The binder covers a largely helical patch on a MarR family transcriptional regulator from Paenibacillaceae. This surface combines nonpolar side chains with loops that offer backbone hydrogen bonds, and it includes a positively charged lysine.

Target: MELNHLITSKFREIKSVLSAYLTQILPAYGISPIMMYTLEYLRKHPDSIAVDIANEFGLTRGAVTQLLDKLEEQNLVVRKPHPNSRRSLSLQVTDQGNELVNAILDAYNKKIEKLFANYSADELASLKQLLEKLPL

Starting minibinder, 79 residues: SEKERKKKIFKKIMDEYVKQKAKELIEENGNGDKEEINKKLYTAAYQLFLNLMEILGFGPQDEIELWDISLKIYKKYKL

This is the structural model for those sequences.
């Protein structure tokens, strides 16, 4: 009981640290968190349309419009005629958008490497196996 | 509305903080590199933007608008 509480408190600390990493990284790239999450989603789901973004992130039509306008203004996303619908625009991440996401992920991975610097490869493998027992 | 009241509070707190933070950074760095001071101010404004969204209960729905407000305030006080 007491040990489970201590472990849960450690998870909360870890979540806070990982969130702080994002705060430290994203400013250099001039995008907000929802912009980053949208770019990641679009990389995984080619030919998505605005309603897919609204559904994925629980956004109103107006909020999605603002989001996509900002991404397009920064040349991170383009809107193209959808191959299967005349009334919908397909959303695609640009080469610049892909480069930006990759740079952010690389910077994030470097911070993760420092976070685990005191762990051996065997310890990380064991930790991974233990965490996989959680019913997530 | 409650949301409009919270946005006014957000803007007021952000403006007062960024103004004061800019003064502190200039004093701490003397006649240091303007680019370095501006990077620190930008990061501080970004951090407050995220914290205020959480504290005031804003979600992704309002993020782009509040981000634009935060950028305008940063630009107002940067060197």
């Amino acid at each position: 009981m007491e040990l489970n509480h201590l472990i849960t408190s450690k998870f909360r600390e870890i979540k806070s640290v990982l969130s702080a990493y994002l705060t430290q990284i994203l400013p250099a790239y001039g995008i907000s968190p929802i912009m980053m999450y949208t770019l990641e989603y679009l990389r995984k789901h080619p030919d998505s349309i605005a309603v897919d973004i609204a559904n994925e992130f629980g956004l109103t039509r107006g909020a999605v419009t603002q989001l996509l306008d900002k991404l397009e203004e920064q040349n991170l996303v383009v809107r193209k005629p959808h191959p299967n619908s005349r009334r919908s625009l397909s959303l695609q991440v640009t080469d610049q958008g892909n480069e930006l996401v990759n740079a952010i992920l690389d910077a994030y991975n470097k911070k993760i490497e420092k976070l685990f610097a005191n762990y051996s490869a065997d310890e990380l493998a064991s930790l991974k196996q233990l965490l996989e027992k959680l019913p997530l | 509305s409650e949301k409009e009241r919270k946005k006014k509070i957000f803007k007021k707190i952000m403006d007062e903080y960024v103004k004061q933070k800019a003064k502190e950074l200039i004093e701490e760095n003397g006649n240091g590199d303007k680019e370095e001071i501006n990077k620190k101010l930008y990061t501080a404004a970004y951090q407050l933007f995220l914290n205020l969204m959480e504290i005031l209960g804003f979600g992704p729905q309002d993020e782009i608008e509040l981000w634009d407000i935060s950028l305008k305030i940063y630009k107002k006080y940067k060197l």

All structures and binding outcomes here are computed predictions, and none has been measured.

At the start, the binder's second helix lays Y42, Y46 and L50 along the target stretch from T23 to P33. Its third helix meets target S32, I34 and M35, along with the stretch from T60 to K70. Each candidate is made from the reference, the best design so far, and compared with it. Edits always name binder residues.

What does L50R/Q61D do?

Result: Predicted binding is far weaker. In the reference, binder L50 rests against target T23 and P33, while binder Q61 hydrogen-bonds to target T60. Adding charge may disturb either site, but the candidate cannot be placed reliably and the two effects cannot be separated.

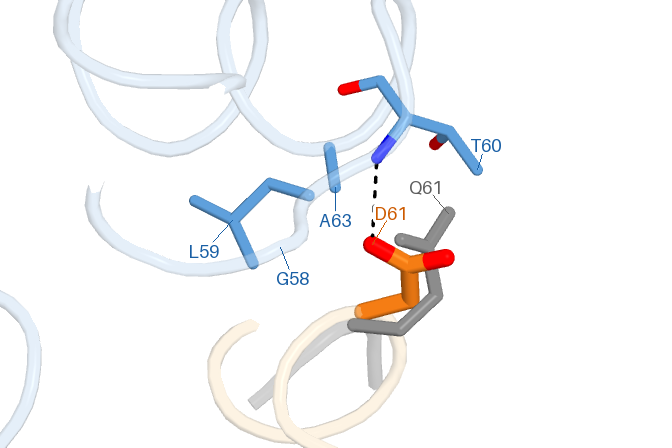
Q61D near target G58, L59, T60 and A63, with the old side chain gray, the new one orange and target residues blue. The close-ups each come from a single predicted structure, whose polar contacts are dashed; the description keeps to bonds found in a majority of the models.

How does Y42W/Y46P/L50T fare?

Result: It ranks far lower, and its position on the target is uncertain. All three edits fall in the second helix, where binder Y46 normally contacts target L26 and P27 and hydrogen-bonds to the I31 backbone. Proline cannot supply that bond and tends to break helices, though the other edits may contribute.

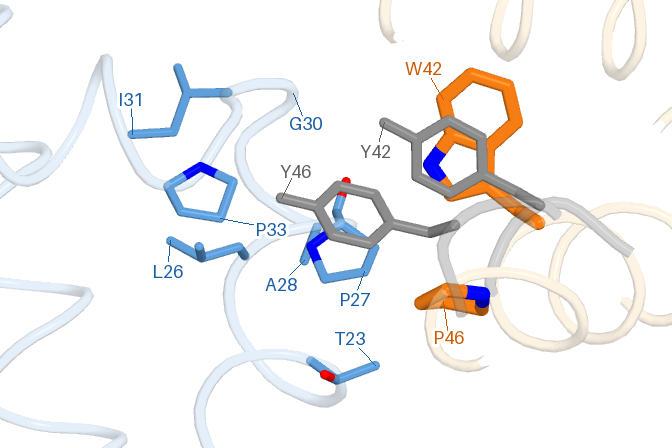
Y46P and Y42W overlaid on the reference pose, near target L26, P27 and I31.

What follows from L79Q?

Result: The edit is predicted to be tolerated, with no clear gain, and is not kept. The binder's last residue lies in a loop and has no lasting contact with the target as either leucine or glutamine.

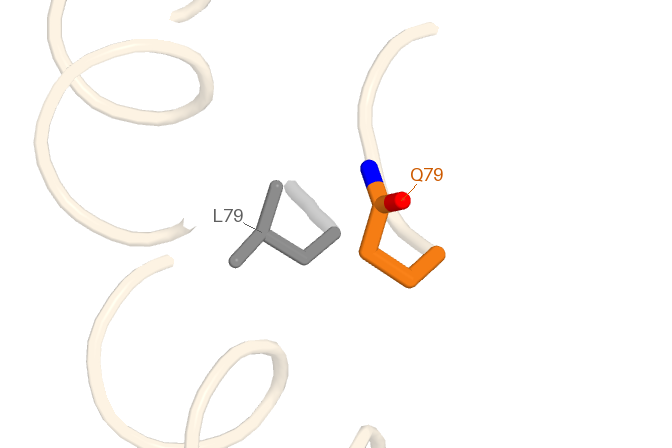
L79Q, with no target residue close enough to show.

What is the effect of A22K/P60K?

Result: Predicted affinity increases, and this candidate becomes the reference. Binder position 22, in the first helix, makes no steady target contact before or after. In the third helix, P60 lies against target I34, whereas K60 only grazes I34, F57 and L59. These faint contacts do not explain the gain, and neither edit can be credited alone.

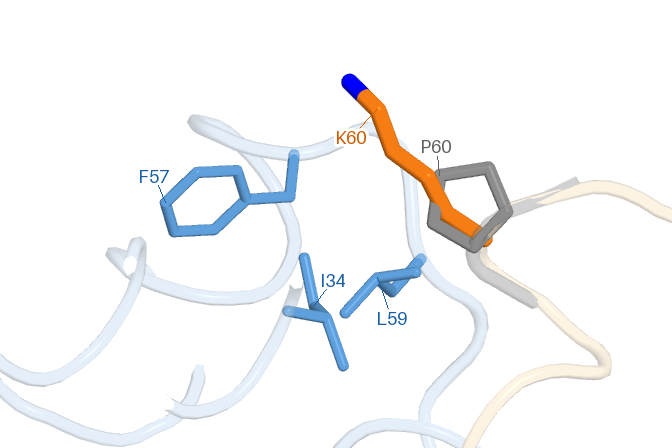
P60K beside target I34, F57 and L59.

What happens with I64R?

Result: The modelled interaction gets much weaker. Binder I64 nestles among target I34, M35, Q66 and L67, a mostly nonpolar cluster. Arginine yields no dependable binding arrangement, plausibly because a long, charged side chain fits poorly where a compact hydrocarbon sits.

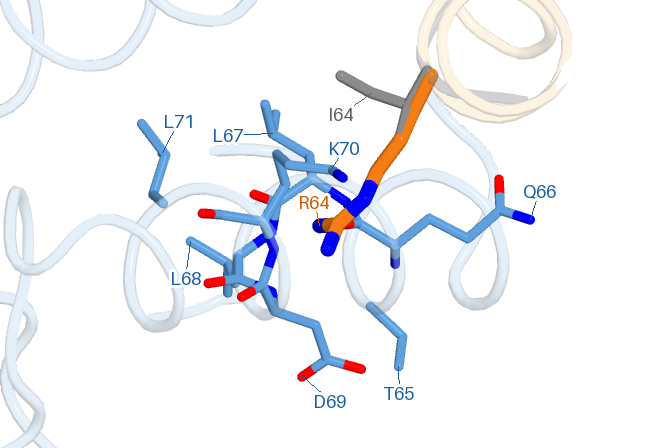
I64R overlaid on the reference pose, near target Q66, L67 and K70.

How does W67F compare?

Result: Predicted binding is stronger, and the edit is carried forward. Binder W67, in the third helix, covers target G30, I31, S32, M35 and K70. Phenylalanine keeps these contacts except G30, and binder K60 gains a hydrogen bond to the backbone of target F57. The smaller ring may let the helix settle better while still covering this surface.

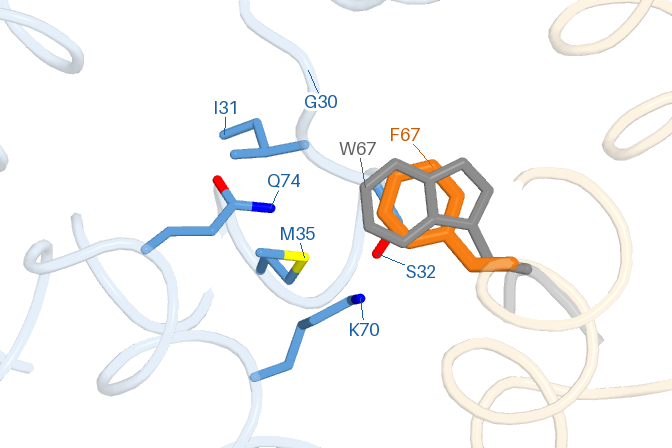
W67F beside target G30, I31, S32, M35 and K70.

What does Q61T do?

Result: Predicted affinity decreases. Binder Q61 hydrogen-bonds to the backbone of target G58 and T60 and to the T60 side chain, and it leans on L59. Threonine contacts only target A63, and binder K60 loses its bond to target F57. In this setting, the shorter side chain appears to loosen the hold on the target loop.

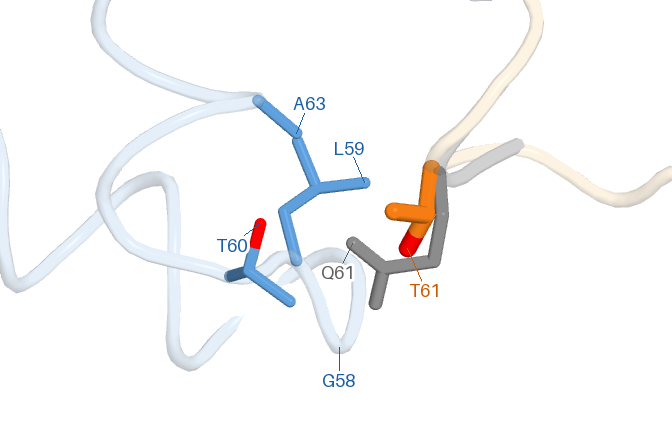
Q61T near target G58, L59, T60 and A63.

Where does K75E rank?

Result: It ranks about level with the reference, which stays as it is. The edit reverses a charge late in the binder's third helix, where neither side chain steadily engages the target.

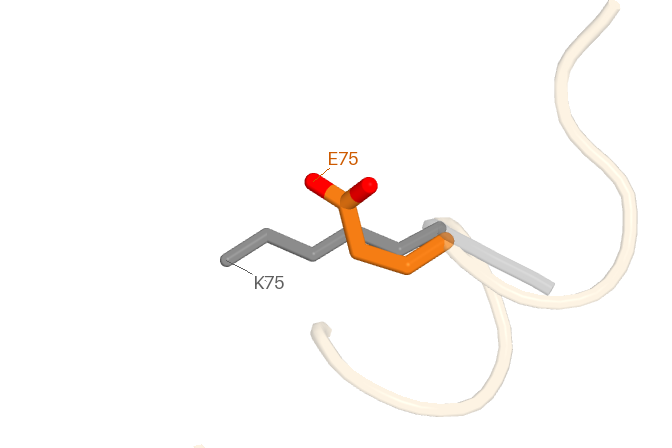
K75E, with no target residue near enough to draw.

What follows from T43E?

Result: Predicted binding is essentially unchanged, and the edit is not adopted. Threonine and glutamate at this second-helix position both merely brush target P27, which suggests that the interface depends little on it.

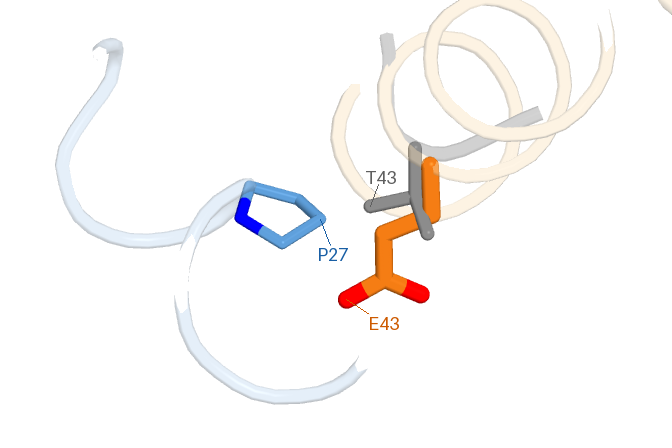
T43E beside target P27.

How does Y17K/L71E/K75E fare?

Result: The modelled interaction gets stronger, and all three edits enter the reference. Binder L71 hardly reaches target K70, but E71 forms a salt bridge with it, joining binder D68. Binder positions 17 and 75 have no steady target contact either way, and K75E alone makes little difference. The new charge pair is a likely explanation, although no candidate isolates it.

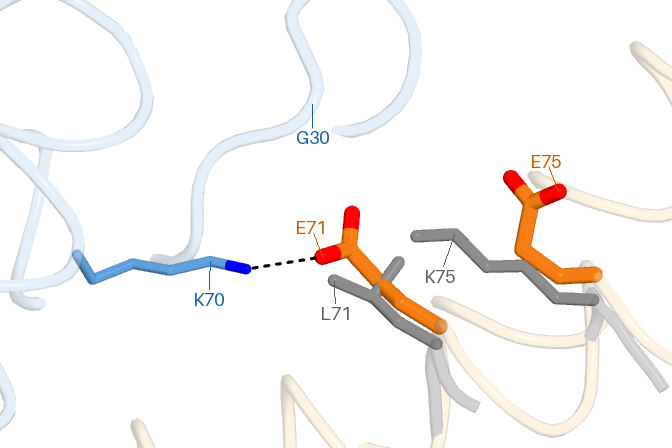
L71E and K75E, shown with target G30 and K70.

What happens with Q61Y/I64Y/E65N?

Result: The combination is predicted to be severely damaging, and no trustworthy pose emerges. Bulky rings replace both binder Q61, which bonds to the target loop, and binder I64, which fills the nonpolar cluster. Binder E65 only skims target Q66, so crowding by the tyrosines seems the likelier cause.

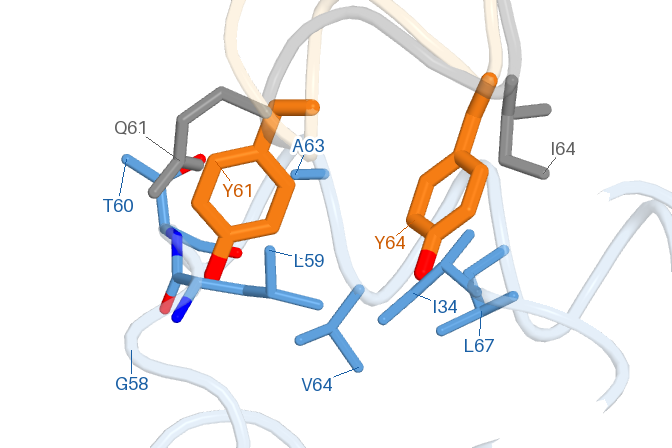
I64Y and Q61Y overlaid on the reference pose, near target I34, L59, T60, A63 and L67.

What is the effect of Q61N?

Result: Predicted affinity holds about steady, and the reference keeps glutamine. The shorter amide retains the hydrogen bond to the backbone of target T60 and lies against L59, T60 and A63. The bonds to target G58 and the T60 side chain disappear, so the full glutamine network seems dispensable here.

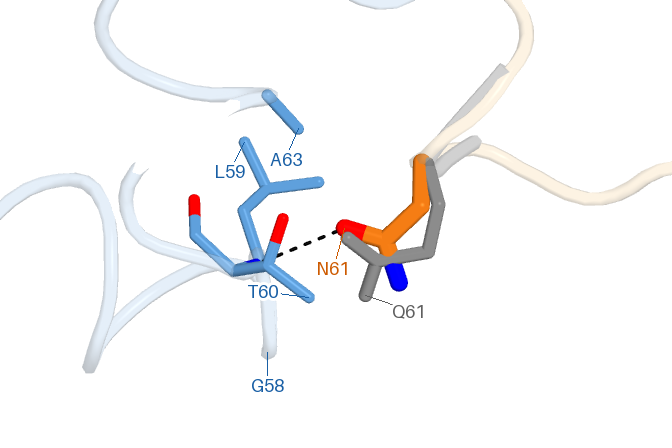
Q61N near target G58, L59, T60 and A63.

How does K60A/Q61M/F67V compare?

Result: This candidate ranks much lower and has no reliable placement. Alanine and methionine remove the polar side chains facing target F57 to T60, while valine removes the ring covering target I31, S32 and M35. Weakening both regions at once could explain the drop, but each edit's share is unknown.

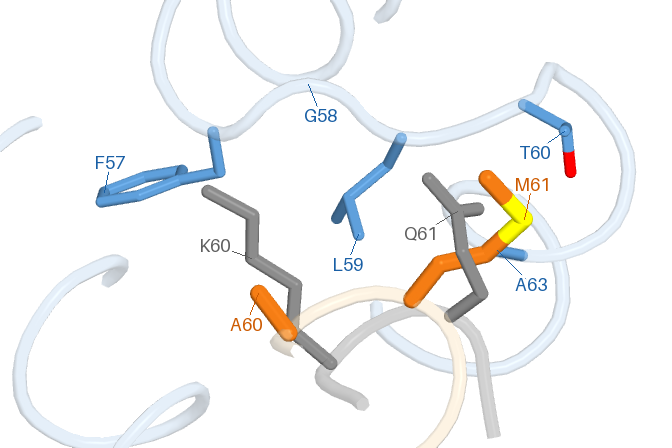
Q61M and K60A near target F57, G58, L59 and T60.

What does I64Y do by itself?

Result: Predicted affinity decreases sharply. Tyrosine still touches target M35, Q66 and K70 but loses I34 and L67. Binder K60 also lets go of target F57 and L59, and binder Q61 loses its bond to target G58. The ring appears too large for the isoleucine's place and may shift the start of the helix. This edit could also be enough to account for the outcome of Q61Y/I64Y/E65N.

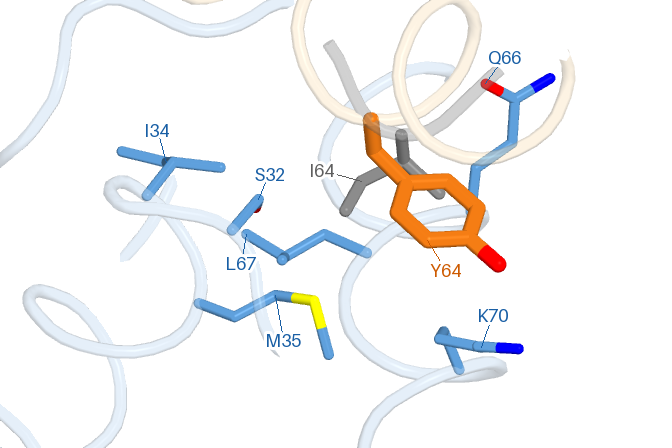
I64Y among target I34, M35, Q66, L67 and K70.

Where does Y46F/E63D rank?

Result: It ranks far lower. Phenylalanine preserves contact with target L26, P27 and I31 but lacks the hydroxyl that bonds to the I31 backbone. Aspartate keeps binder E63's hydrogen bonds to target S32 and the I34 backbone, yet loses packing against S32 and P33. Binder K60 also moves from target F57 and L59 to I34, and binder I64 loses target K70. Both edits are chemically conservative, so the hydroxyl, the acid's reach, or both seem to matter greatly.

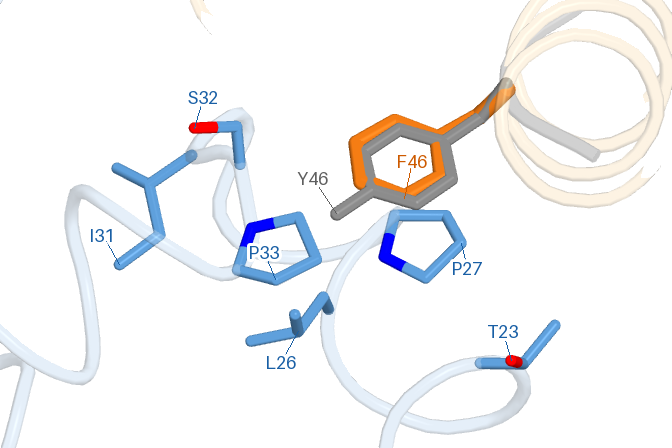
Y46F beside target L26, P27, I31 and P33.

What follows from Y46K/I64F?

Result: The modelled interaction gets far weaker, leaving the pose unresolved. Lysine removes the ring that lies on target L26 and P27. Phenylalanine may crowd the cluster around target I34 and L67, as tyrosine seems to, but its effect is not isolated.

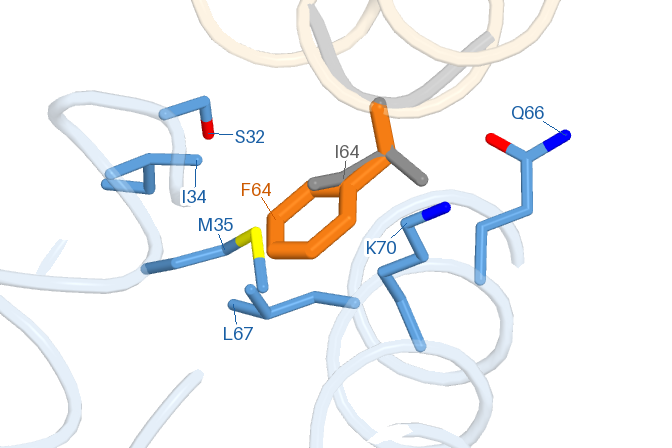
I64F overlaid on the reference pose, among target I34, M35, Q66 and L67.

How does Y46L/E63A/F67Y fare?

Result: Predicted binding is much weaker, with no convincing arrangement on the target. Leucine and alanine cannot reproduce the side-chain hydrogen bonds from binder Y46 and E63 to target I31, S32 and I34. That loss is a plausible cause, while the effect of the added hydroxyl at binder position 67 remains unknown.

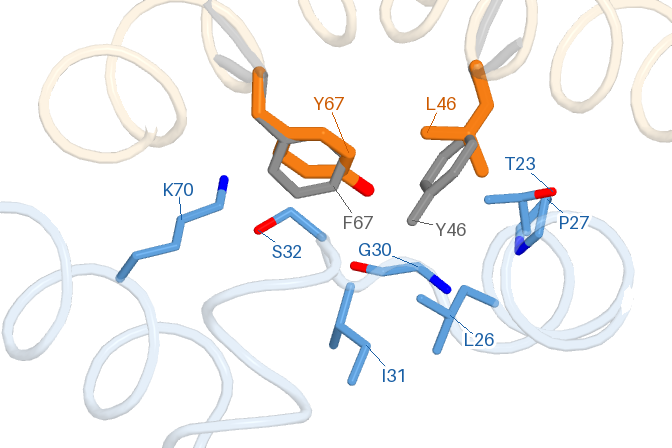
F67Y and Y46L overlaid on the reference pose, near target L26, P27, I31, S32 and K70.

What happens with L50Y/F67L?

Result: The pair is predicted to be damaging. Binder Y50 meets target T23 and P33 just as leucine does. Binder L67, however, loses target G30 and I31, both touched by F67 in the current reference, and makes only glancing contact with S32, M35 and K70. This points toward the lost ring without clearing L50Y.

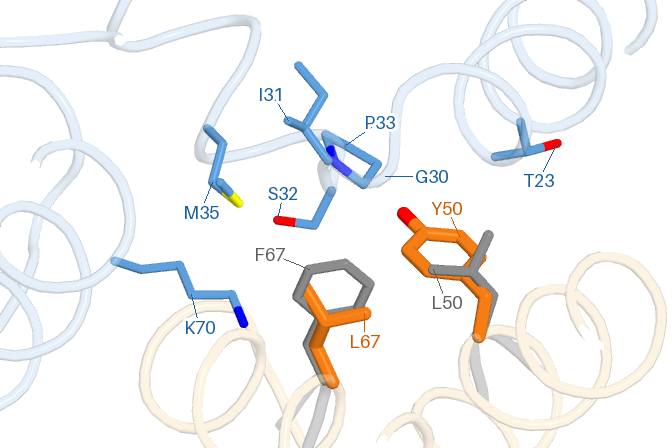
F67L and L50Y with target T23, I31, S32, P33, M35 and K70.

What does Q61T do in the reference that includes Y17K/L71E/K75E?

Result: Here it is predicted to be tolerated, though it is not kept. Threonine rests against target T60 and A63 without glutamine's hydrogen bonds. Binder K60 loses contact with target L59, and binder I64 with target K70. Unlike in the earlier Q61T candidate, binder K60 keeps its bond to target F57, which may help explain why the same edit fares differently.

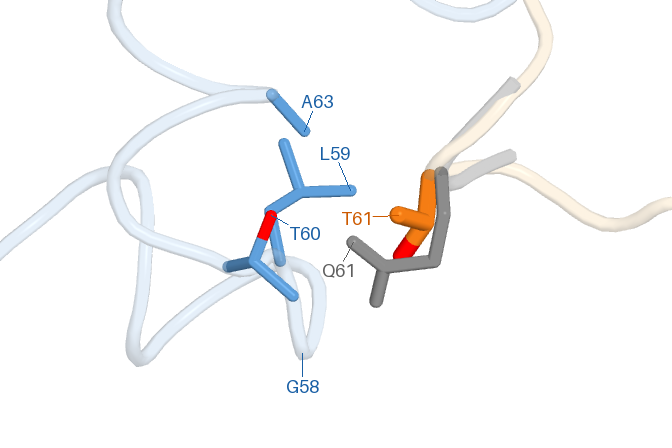
Q61T beside target G58, L59, T60 and A63.

The best design overall carries Y17K/A22K/P60K/W67F/L71E/K75E. It ranks far higher than the start, and its interface is predicted with confidence.

Final design: SEKERKKKIFKKIMDEKVKQKKKELIEENGNGDKEEINKKLYTAAYQLFLNLMEILGFGKQDEIELFDISEKIYEKYKL

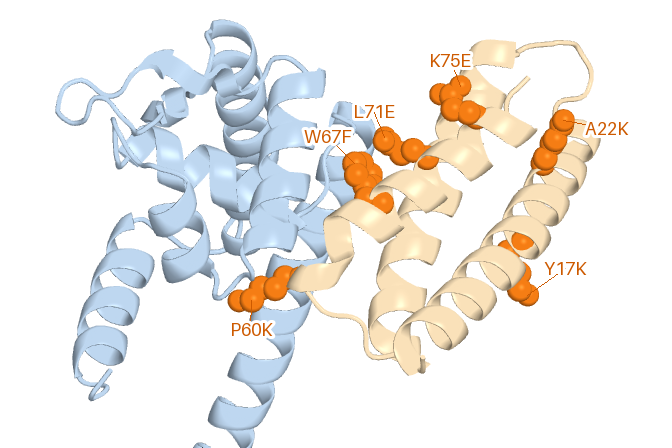
The final complex, with the target pale blue, the binder pale orange and side chains that differ from the start as orange spheres.

Against this target, the predictions favor a compact nonpolar side chain, isoleucine, at binder position 64 among target I34, M35 and L67. Beside it, they favor phenylalanine over tryptophan at binder position 67, covering target G30 to S32 and M35. They also favor keeping binder Y46 and E63, which combine packing with hydrogen bonds along target I31 to I34. Binder Y42 and L50 supply further packing near target P27 and P33, though neither is tested alone.

Around this center, the favored design uses polar side chains: binder K60 reaches the backbone of target F57, and the acids D68 and E71 pair with target K70. An amide, glutamine or asparagine, suits binder position 61, while the outcome for threonine depends on the rest of the sequence. The edits tried singly at binder positions 43, 75 and 79 matter little.

The predictions argue against arginine or an aromatic ring at binder position 64. On the less direct evidence of combined edits, they also argue against replacing Y46, shortening E63 or exchanging F67 for a smaller aliphatic residue.